The target is a response regulator transcription factor from an Anaerolineae bacterium.

Target sequence: MRIMLADDQDRVRYALRALLAVQTDVEVVAEATSVADMLEKAGDYRPDLILVDWKLPGLAMSAALPALHRLCPGSQIVVLSGTPDARAAATAAGADGFVSKSQPPDRLLDAIHTCQALISLRETAEI

Starting nanobody, numbered sequentially along the chain: QVQLQESGGGLVQAGGSLRLSCAASGSISSFRMVGWYRQAPGKEREFVAGISSSDSTSYADSVKGRFTISRDNAKNTVYLQMNSLKPEDTAVYYCAVVPKPSITEIYWGQGTQVTVSS

Folding the sequences together gives this model.
């Protein structure tokens, strides 16, 4: 499974890479630090899963997420936020999921494994 | 809300078989996947098997050829047939429903213990 990380904080991307490095069949294929950077790299790399910070600098998420869905209609988009308050707004903007950064990584790991399973189900259906 | 109840867990010798059942209260007509996850002591929860609304199936590599997922729509029930059980299959098995609007708002059952002795 091919993942893109979109967060402007080096420390957060480092922690996410460390978490993902122990996951079977997961690869970080791109990293982005702004909405413009994310949109460009999403088009180039076509990731399966995009982990995007709610406060990523640039275009507002209410415009950025619909644009991302148009570029990569097969990708799942999970918004990460330091506060749970953003959940409703992230869902309204078109996120496929929401995870609080202040919680243990269990929900994010469950979502990663679920995304892997969904890709496998789609591939099996094509046979 | 959907409530999930697992059954069929227990203690079994290596090489034995168990069949897990997951009964849902309420409708699960709008889902991406219904399936089974497991968590062994000291480990993260892992995917085991899943079935889509079109009956497409997927399995973790560690269980392929040994486990079979199926469902009975009339009974609103999902099954996991587990054959050739190994000690490494020892875990709490969770039924899960992944709804269409979200991959992070998963509905979880309470879990059922499976213990495989050598």
């Amino acid at each position: 499974m091919r993942i893109m990380l979109a967060d402007d904080q080096d420390r957060v991307r480092y922690a996410l890479r460390a978490l993902l490095a122990v996951q079977t069949d997961v690869e970080v294929v791109a990293e982005a630090t702004s909405v413009a950077d994310m949109l460009e790299k999403a088009g180039d790399y076509r990731p399966d899963l995009i982990l995007v910070d709610w406060k990523l600098p640039g275009l507002a998420m209410s415009a950025a997420l619909p644009a991302l869905h148009r570029l990569c209609p097969g990708s799942q988009i999970v918004v990460l936020s330091g506060t749970p308050d953003a959940r409703a707004a992230a869902t309204a903007a078109g996120a496929d999921g929401f995870v609080s950064k202040s919680q243990p990584p269990d929900r994010l790991l469950d979502a990663i494994h679920t995304c892997q399973a969904l890709i496998s189900l789609r591939e099996t259906a094509e046979i | 809300q959907v409530q999930l109840q697992e059954s069929g867990g227990g203690l079994v010798q290596a090489g034995g078989s168990l069949r897990l059942s997951c009964a849902a209260s309420g409708s699960i007509s709008s889902f991406r996947m219904v399936g089974w996850y497991r968590q062994a002591p000291g480990k993260e929860r892992e995917f085991v098997a899943g079935i889509s609304s079109s009956d497409s199936t997927s399995y973790a590599d560690s269980v392929k050829g040994r486990f079979t997922i199926s469902r009975d729509n009339a009974k609103n029930t999902v099954y996991l047939q587990m054959n050739s059980l190994k000690p490494e299959d020892t875990a709490v098995y969770y039924c899960a429903v992944v709804p269409k609007p979200s991959i992070t708002e998963i509905y979880w059952g309470q879990g059922t213990q499976v213990t495989v002795s050598s």

All structures and binding changes were computed rather than measured, reflecting how a structure prediction model rated each mutant's interface.

## Mutant 1: Ser58→Ala

Ser58→Ala, in CDR2, ranked about level with the starting design, which remained the incumbent. Serine had hydrogen-bonded to the target's Ser120 and rested against both Ser120 and Leu121. Alanine gave up the bond but kept the packing on this helix, suggesting that the hydroxyl contributed little.

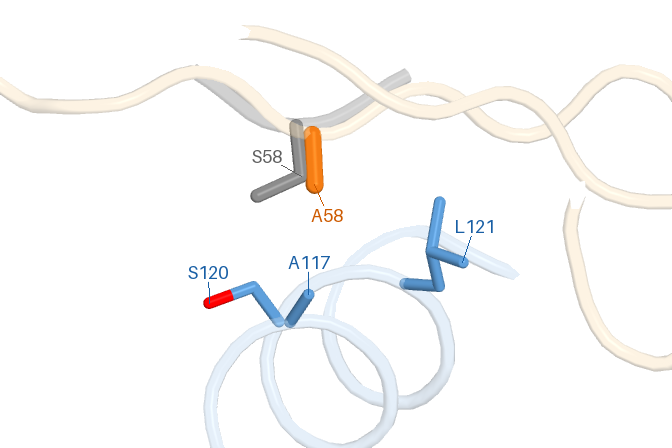
Ser58→Ala, with the old side chain in gray, the new one in orange, and target residues Ala117, Ser120 and Leu121 in blue. Only one of the repeated predictions is pictured each time, with dashes for its possible hydrogen bonds; a bond that most other predictions lack is treated as absent in the text.

## Mutant 2: Ser52→Arg

With Ser52→Arg in CDR2, the modelled interface deteriorated sharply. The small serine had only grazed the target's Leu121. The mutant could not be placed reliably, so its contacts are unknown, but a long, charged side chain may have been hard to accommodate beside that leucine.

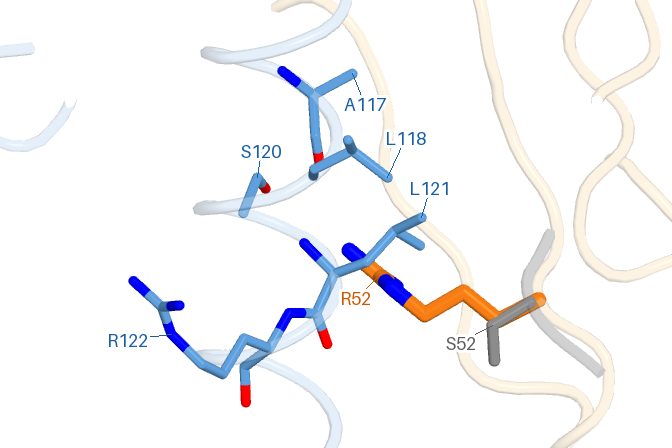
Ser52→Arg laid onto the incumbent's pose, near target residues Leu118, Leu121 and Arg122.

## Mutant 3: Thr57→Tyr

Thr57→Tyr, also in CDR2, left the ranking essentially unchanged and was not kept. Threonine had skimmed the target's Leu121 and Thr124, while tyrosine made a backbone hydrogen bond to Thr124. The position seemed too peripheral for that to matter.

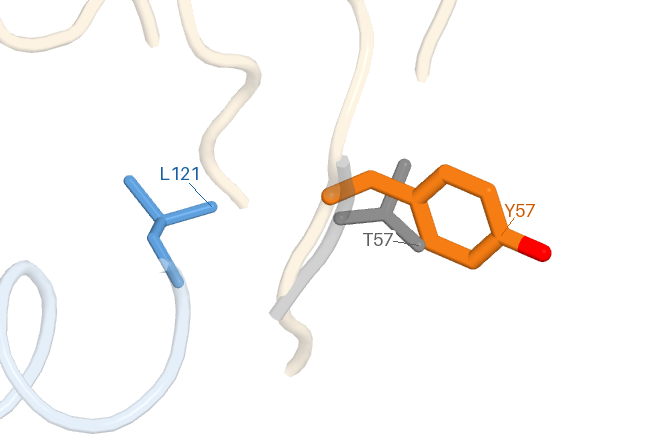
Thr57→Tyr beside the target's Leu121.

## Mutant 4: Ser58→Thr and Ser102→Leu

Pairing Ser58→Thr in CDR2 with Ser102→Leu in CDR3 improved the modelled interface, and this mutant became the incumbent. Thr58, larger by a methyl group, kept serine's contacts and added the target's Ala117. Ser102 had hardly reached the target's Asp96 and Gly97, whereas leucine lay against Arg87, Thr91 and Gly97.

Elsewhere, binder Ser52 settled onto target Leu121, binder Arg32 lost its bonds to target Gln76 and Asp96, and binder Ile103 left target Val78. Added nonpolar packing plausibly outweighed the losses, though neither edit can be credited alone.

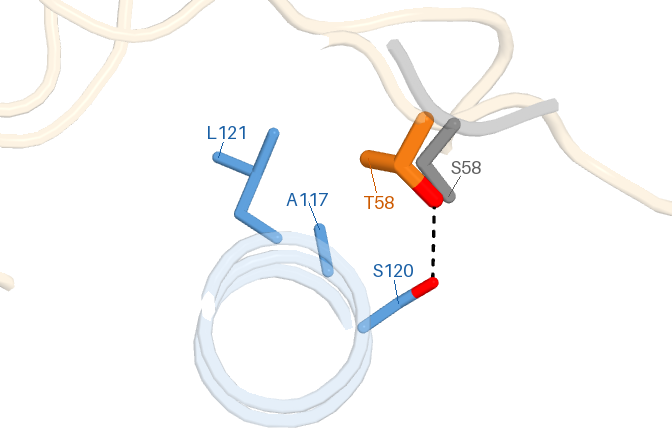
Ser58→Thr with target residues Ala117, Ser120 and Leu121.

## Mutant 5: Ser52→Phe and Thr58→Tyr

The CDR2 pair Ser52→Phe and Thr58→Tyr ranked far worse than the incumbent. Both old residues had touched the target's Leu121, with Thr58 also engaging Ala117 and Ser120. No dependable complex emerged, perhaps because two aromatic rings crowded the same stretch of helix.

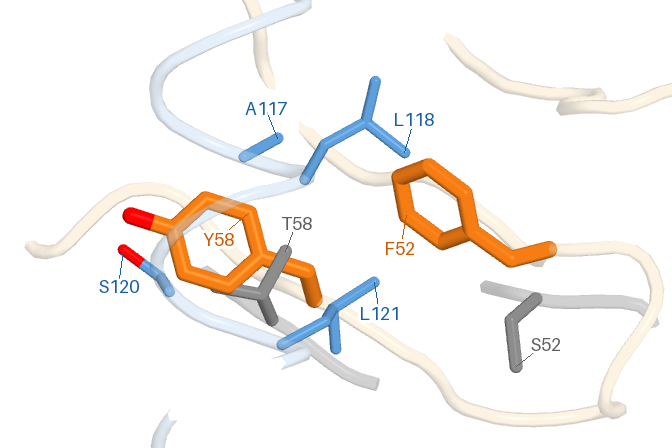
Ser52→Phe and Thr58→Tyr with target residues Ala117, Leu118, Ser120 and Leu121.

## Mutant 6: Leu102→Trp

Leu102→Trp in CDR3 underperformed in silico. Tryptophan retained leucine's contacts with the target's Arg87, Thr91 and Gly97 and added Phe98, while binder Ile103 regained target Val78. These gains do not explain the decline; the rigid ring may simply have fitted less comfortably.

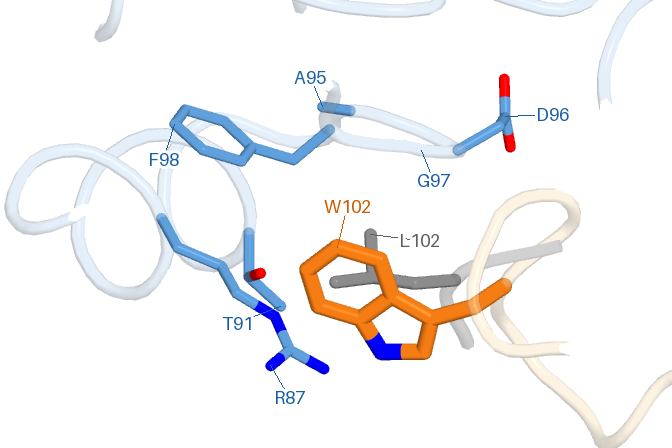
Leu102→Trp among target residues Arg87, Thr91, Gly97 and Phe98.

## Mutant 7: Ser52→Asn

Ser52→Asn made no appreciable difference to the ranking, so serine stayed. Both residues leaned on the target's Leu121. This CDR2 site apparently accepted a modest, neutral side chain, although it had not accepted arginine.

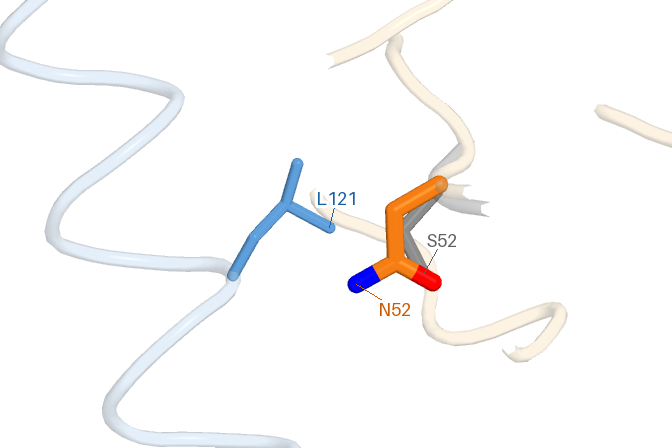
Ser52→Asn next to the target's Leu121.

## Mutant 8: Thr58→Arg and Leu102→Thr

Combining Thr58→Arg with Leu102→Thr made the modelled interface deteriorate badly. Arg58 still hydrogen-bonded to the target's Ser120 but lost Ala117. Thr102 traded leucine's packing for a hydrogen bond to the backbone of target Asp96. Binder Arg32 and Ile103 recovered target Gln76 and Val78, respectively. Polar contacts seemed a poor substitute for the lost packing, though the edits' effects cannot be separated.

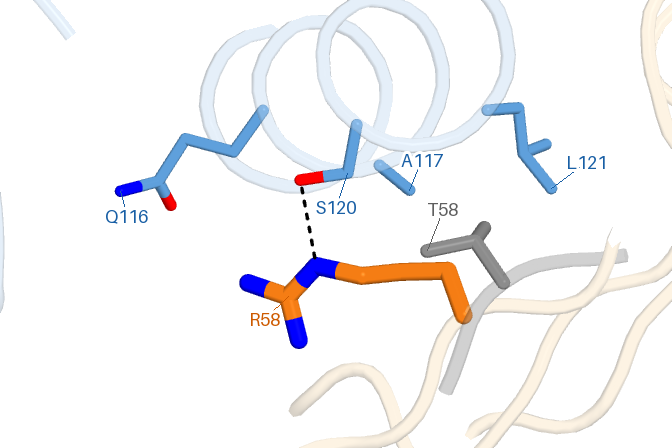
Thr58→Arg with target residues Gln116, Ala117, Ser120 and Leu121.

## Mutant 9: Glu105→Tyr

Glu105→Tyr in CDR3 ranked far worse. Glutamate had formed a salt bridge with the target's Arg87. Tyrosine still touched and hydrogen-bonded to that arginine, so the missing negative charge was the likely cause. A restored salt bridge between binder Arg32 and target Asp96 did not compensate.

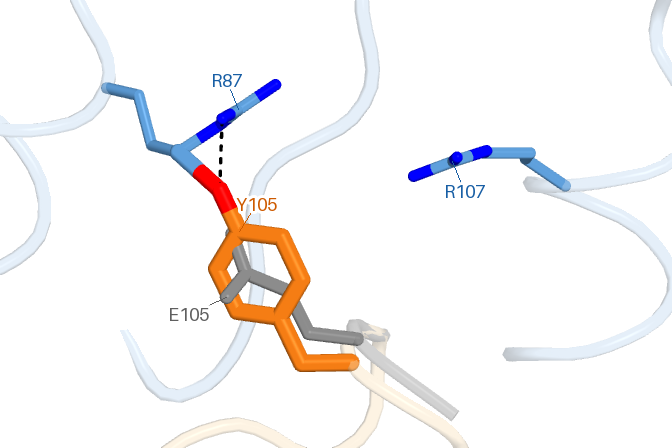
Glu105→Tyr with the target's Arg87 and Arg107.

## Mutant 10: Met33→Tyr and Pro101→Tyr

Together, Met33→Tyr in CDR1 and Pro101→Tyr in CDR3 greatly underperformed in silico. Methionine had covered the target's Ala117 and Leu121, and proline had met Thr91. The mutant's placement was uncertain, leaving open whether replacing the flexible methionine, the loop-stiffening proline or both did the damage.

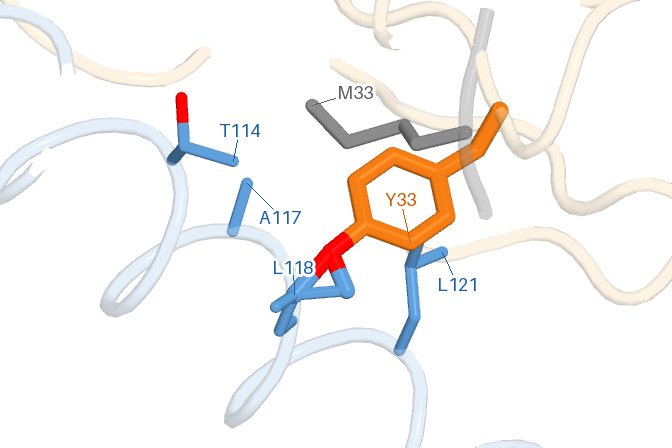
Met33→Tyr with target residues Thr114, Ala117, Leu118 and Leu121.

## Mutant 11: Pro101→Arg

Pro101→Arg ranked on a par with the incumbent and was not adopted. Proline's packing against the target's Thr91 gave way to a hydrogen bond with that residue's backbone, apparently an even exchange. The loop therefore did not seem to require proline.

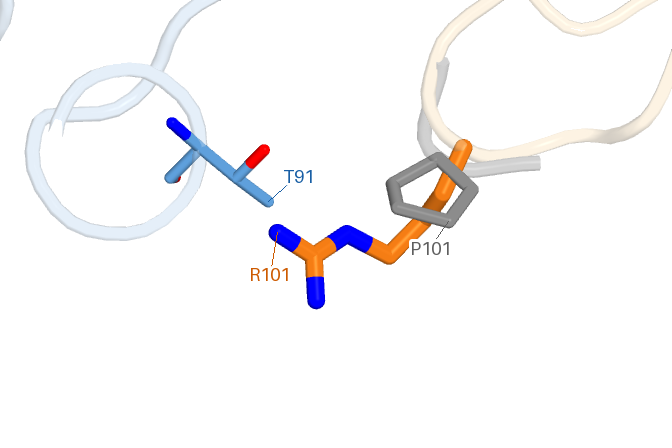
Pro101→Arg beside the target's Thr91.

## Mutant 12: Thr58→Phe and Val98→Ala

Thr58→Phe in CDR2 with Val98→Ala in CDR3 ranked far worse. Thr58 had fitted against the target's Ala117, Ser120 and Leu121, and Val98 against Thr114. The prediction gave no trustworthy arrangement, so crowding at the first site and a gap at the second are only possibilities.

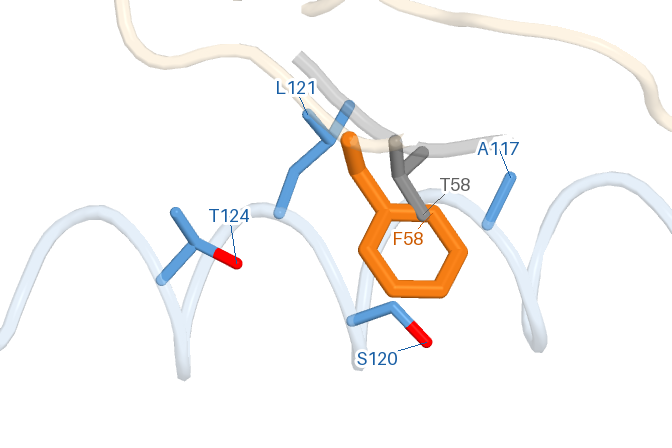
Thr58→Phe with target residues Ala117, Ser120, Leu121 and Thr124.

## Mutant 13: Thr58→Tyr and Val98→Tyr

With Thr58→Tyr and Val98→Tyr, the modelled interface deteriorated severely. Two compact, branched residues that had faced the target's helix from Thr114 to Leu121 became large rings. These may have held the helix away, but the complex was too uncertain to reveal new contacts.

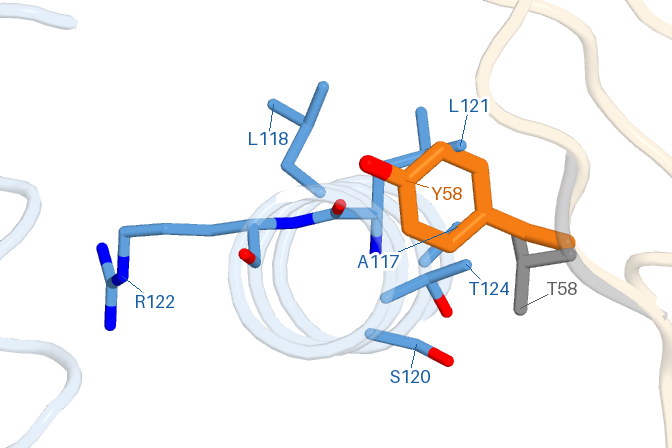
Thr58→Tyr laid onto the incumbent's pose, near target residues Ala117, Ser120, Leu121 and Thr124.

## Mutant 14: Ser56→Leu and Ile106→Phe

Ser56→Leu in CDR2 plus Ile106→Phe in CDR3 underperformed by a wide margin in silico. Ser56 had just brushed the target's Leu121 and Ala125, and Ile106 its Asp110 and Thr114. The mutant had no convincing docking geometry. Light contact need not mean spare room, although the cause here remained unresolved.

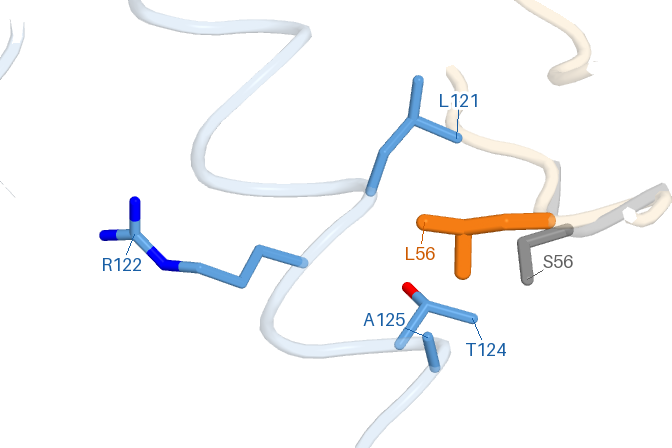
Ser56→Leu laid onto the incumbent's pose, near target residues Leu121, Arg122, Thr124 and Ala125.

## Mutant 15: Thr58→Tyr and Pro101→His

The mutant carrying Thr58→Tyr and Pro101→His ranked worse. Tyr58 still lay against the target's Ala117, Ser120 and Leu121 but lost the Ser120 hydrogen bond, and binder Ser52 came off Leu121. His101 exchanged proline's contact with target Thr91 for glancing ones with Ala95 and Asp96. Tyrosine could thus fit at position 58, and looser packing around either edit might explain the decline.

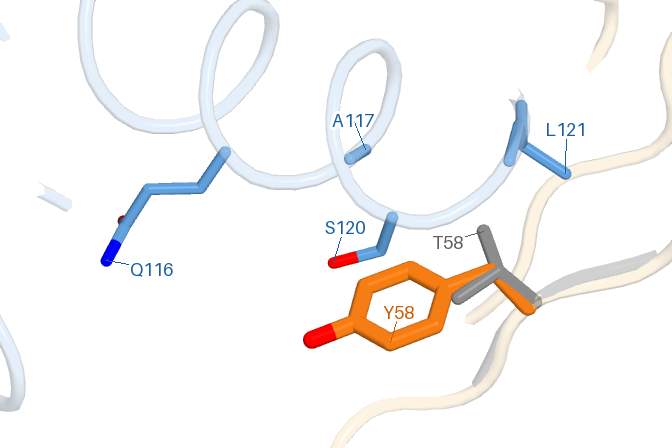
Thr58→Tyr with target residues Gln116, Ala117, Ser120 and Leu121.

## Mutant 16: Ile103→Trp

Ile103→Trp in CDR3 outperformed the incumbent in silico and replaced it. Isoleucine had touched the target's Leu118 and shared a backbone-to-backbone hydrogen bond with Asp96. Tryptophan preserved both, hydrogen-bonded to target Gln76, and nestled against Val78, Asp96, Ala111, Thr114 and Cys115.

The indole appeared to fill a largely nonpolar pocket between strand and helix, with its NH available for a polar partner. Nearby, binder Ile106 gained packing against target Thr114, while binder Thr104 lost its packing against target Phe98.

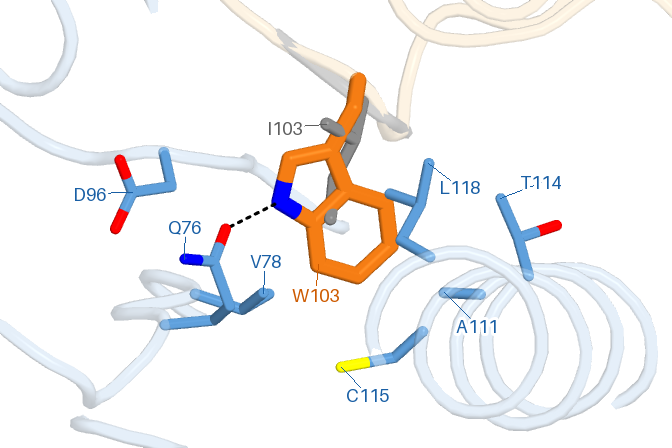
Ile103→Trp among target residues Gln76, Val78, Asp96, Ala111, Thr114, Cys115 and Leu118.

## Mutant 17: Val98→Tyr

Val98→Tyr alone ranked far worse than the new incumbent. Like valine, tyrosine contacted the target's Thr114, but binder Tyr37 lost its hydrogen bond to that residue. Binder Glu44 also lost its bond to target Gln23, and binder Arg32 left target Leu118. The ring probably displaced its neighbors, a cost not repaid by new contacts from binder Met33 and Pro101 to target Leu118 and Thr91.

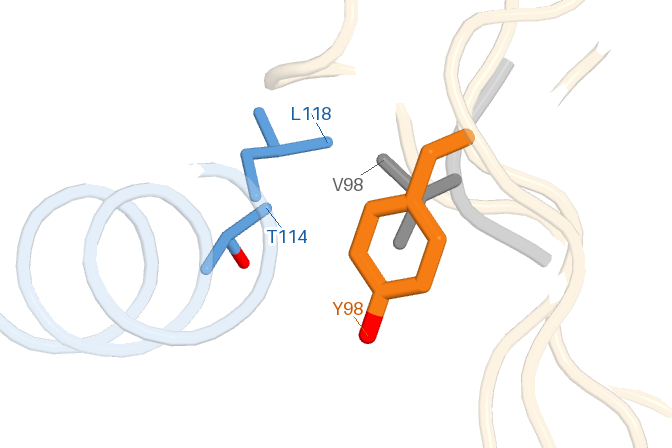
Val98→Tyr with the target's Thr114 and Leu118.

## What the target wants

The best design was mutant 16, which carried Ser58→Thr, Ser102→Leu and Ile103→Trp. It ranked far better than the start, with a confidently predicted interface.

Final sequence: QVQLQESGGGLVQAGGSLRLSCAASGSISSFRMVGWYRQAPGKEREFVAGISSSDSTTYADSVKGRFTISRDNAKNTVYLQMNSLKPEDTAVYYCAVVPKPLWTEIYWGQGTQVTVSS

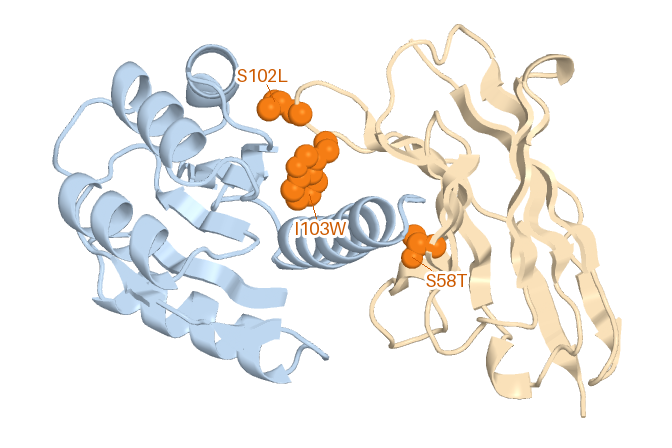
The whole final complex, with the target pale blue, the binder pale orange, and side chains that differ from the start as orange spheres.

In CDR3, the predictions favored tryptophan at 103, filling the pocket around the target's Val78 and Cys115, and a negative charge at 105, facing target Arg87. They preferred leucine to tryptophan at 102, and compact valine to tyrosine at 98. Hydrogen bonds from binder Trp103 and Thr104 to the target's backbone also held this loop in the model.

Along the target's helix from Ala117 to Leu121, the predictions favored small, neutral residues at binder positions 52 and 58, alongside Met33. Unedited framework residues completed the site, with Tyr37, Glu44 and Arg45 bonding to the target's Thr114, Gln23 and Asp110, respectively. Binder positions 57 and 101 each tolerated a substitution without benefit.

The edits most clearly disfavored were arginine at 52 and tyrosine at 98 or 105. Large residues at 58 also look worth avoiding, though they were only tried alongside other edits. Extra bulk on its own improved predicted binding only at 103, where there seemed to be a pocket to receive it.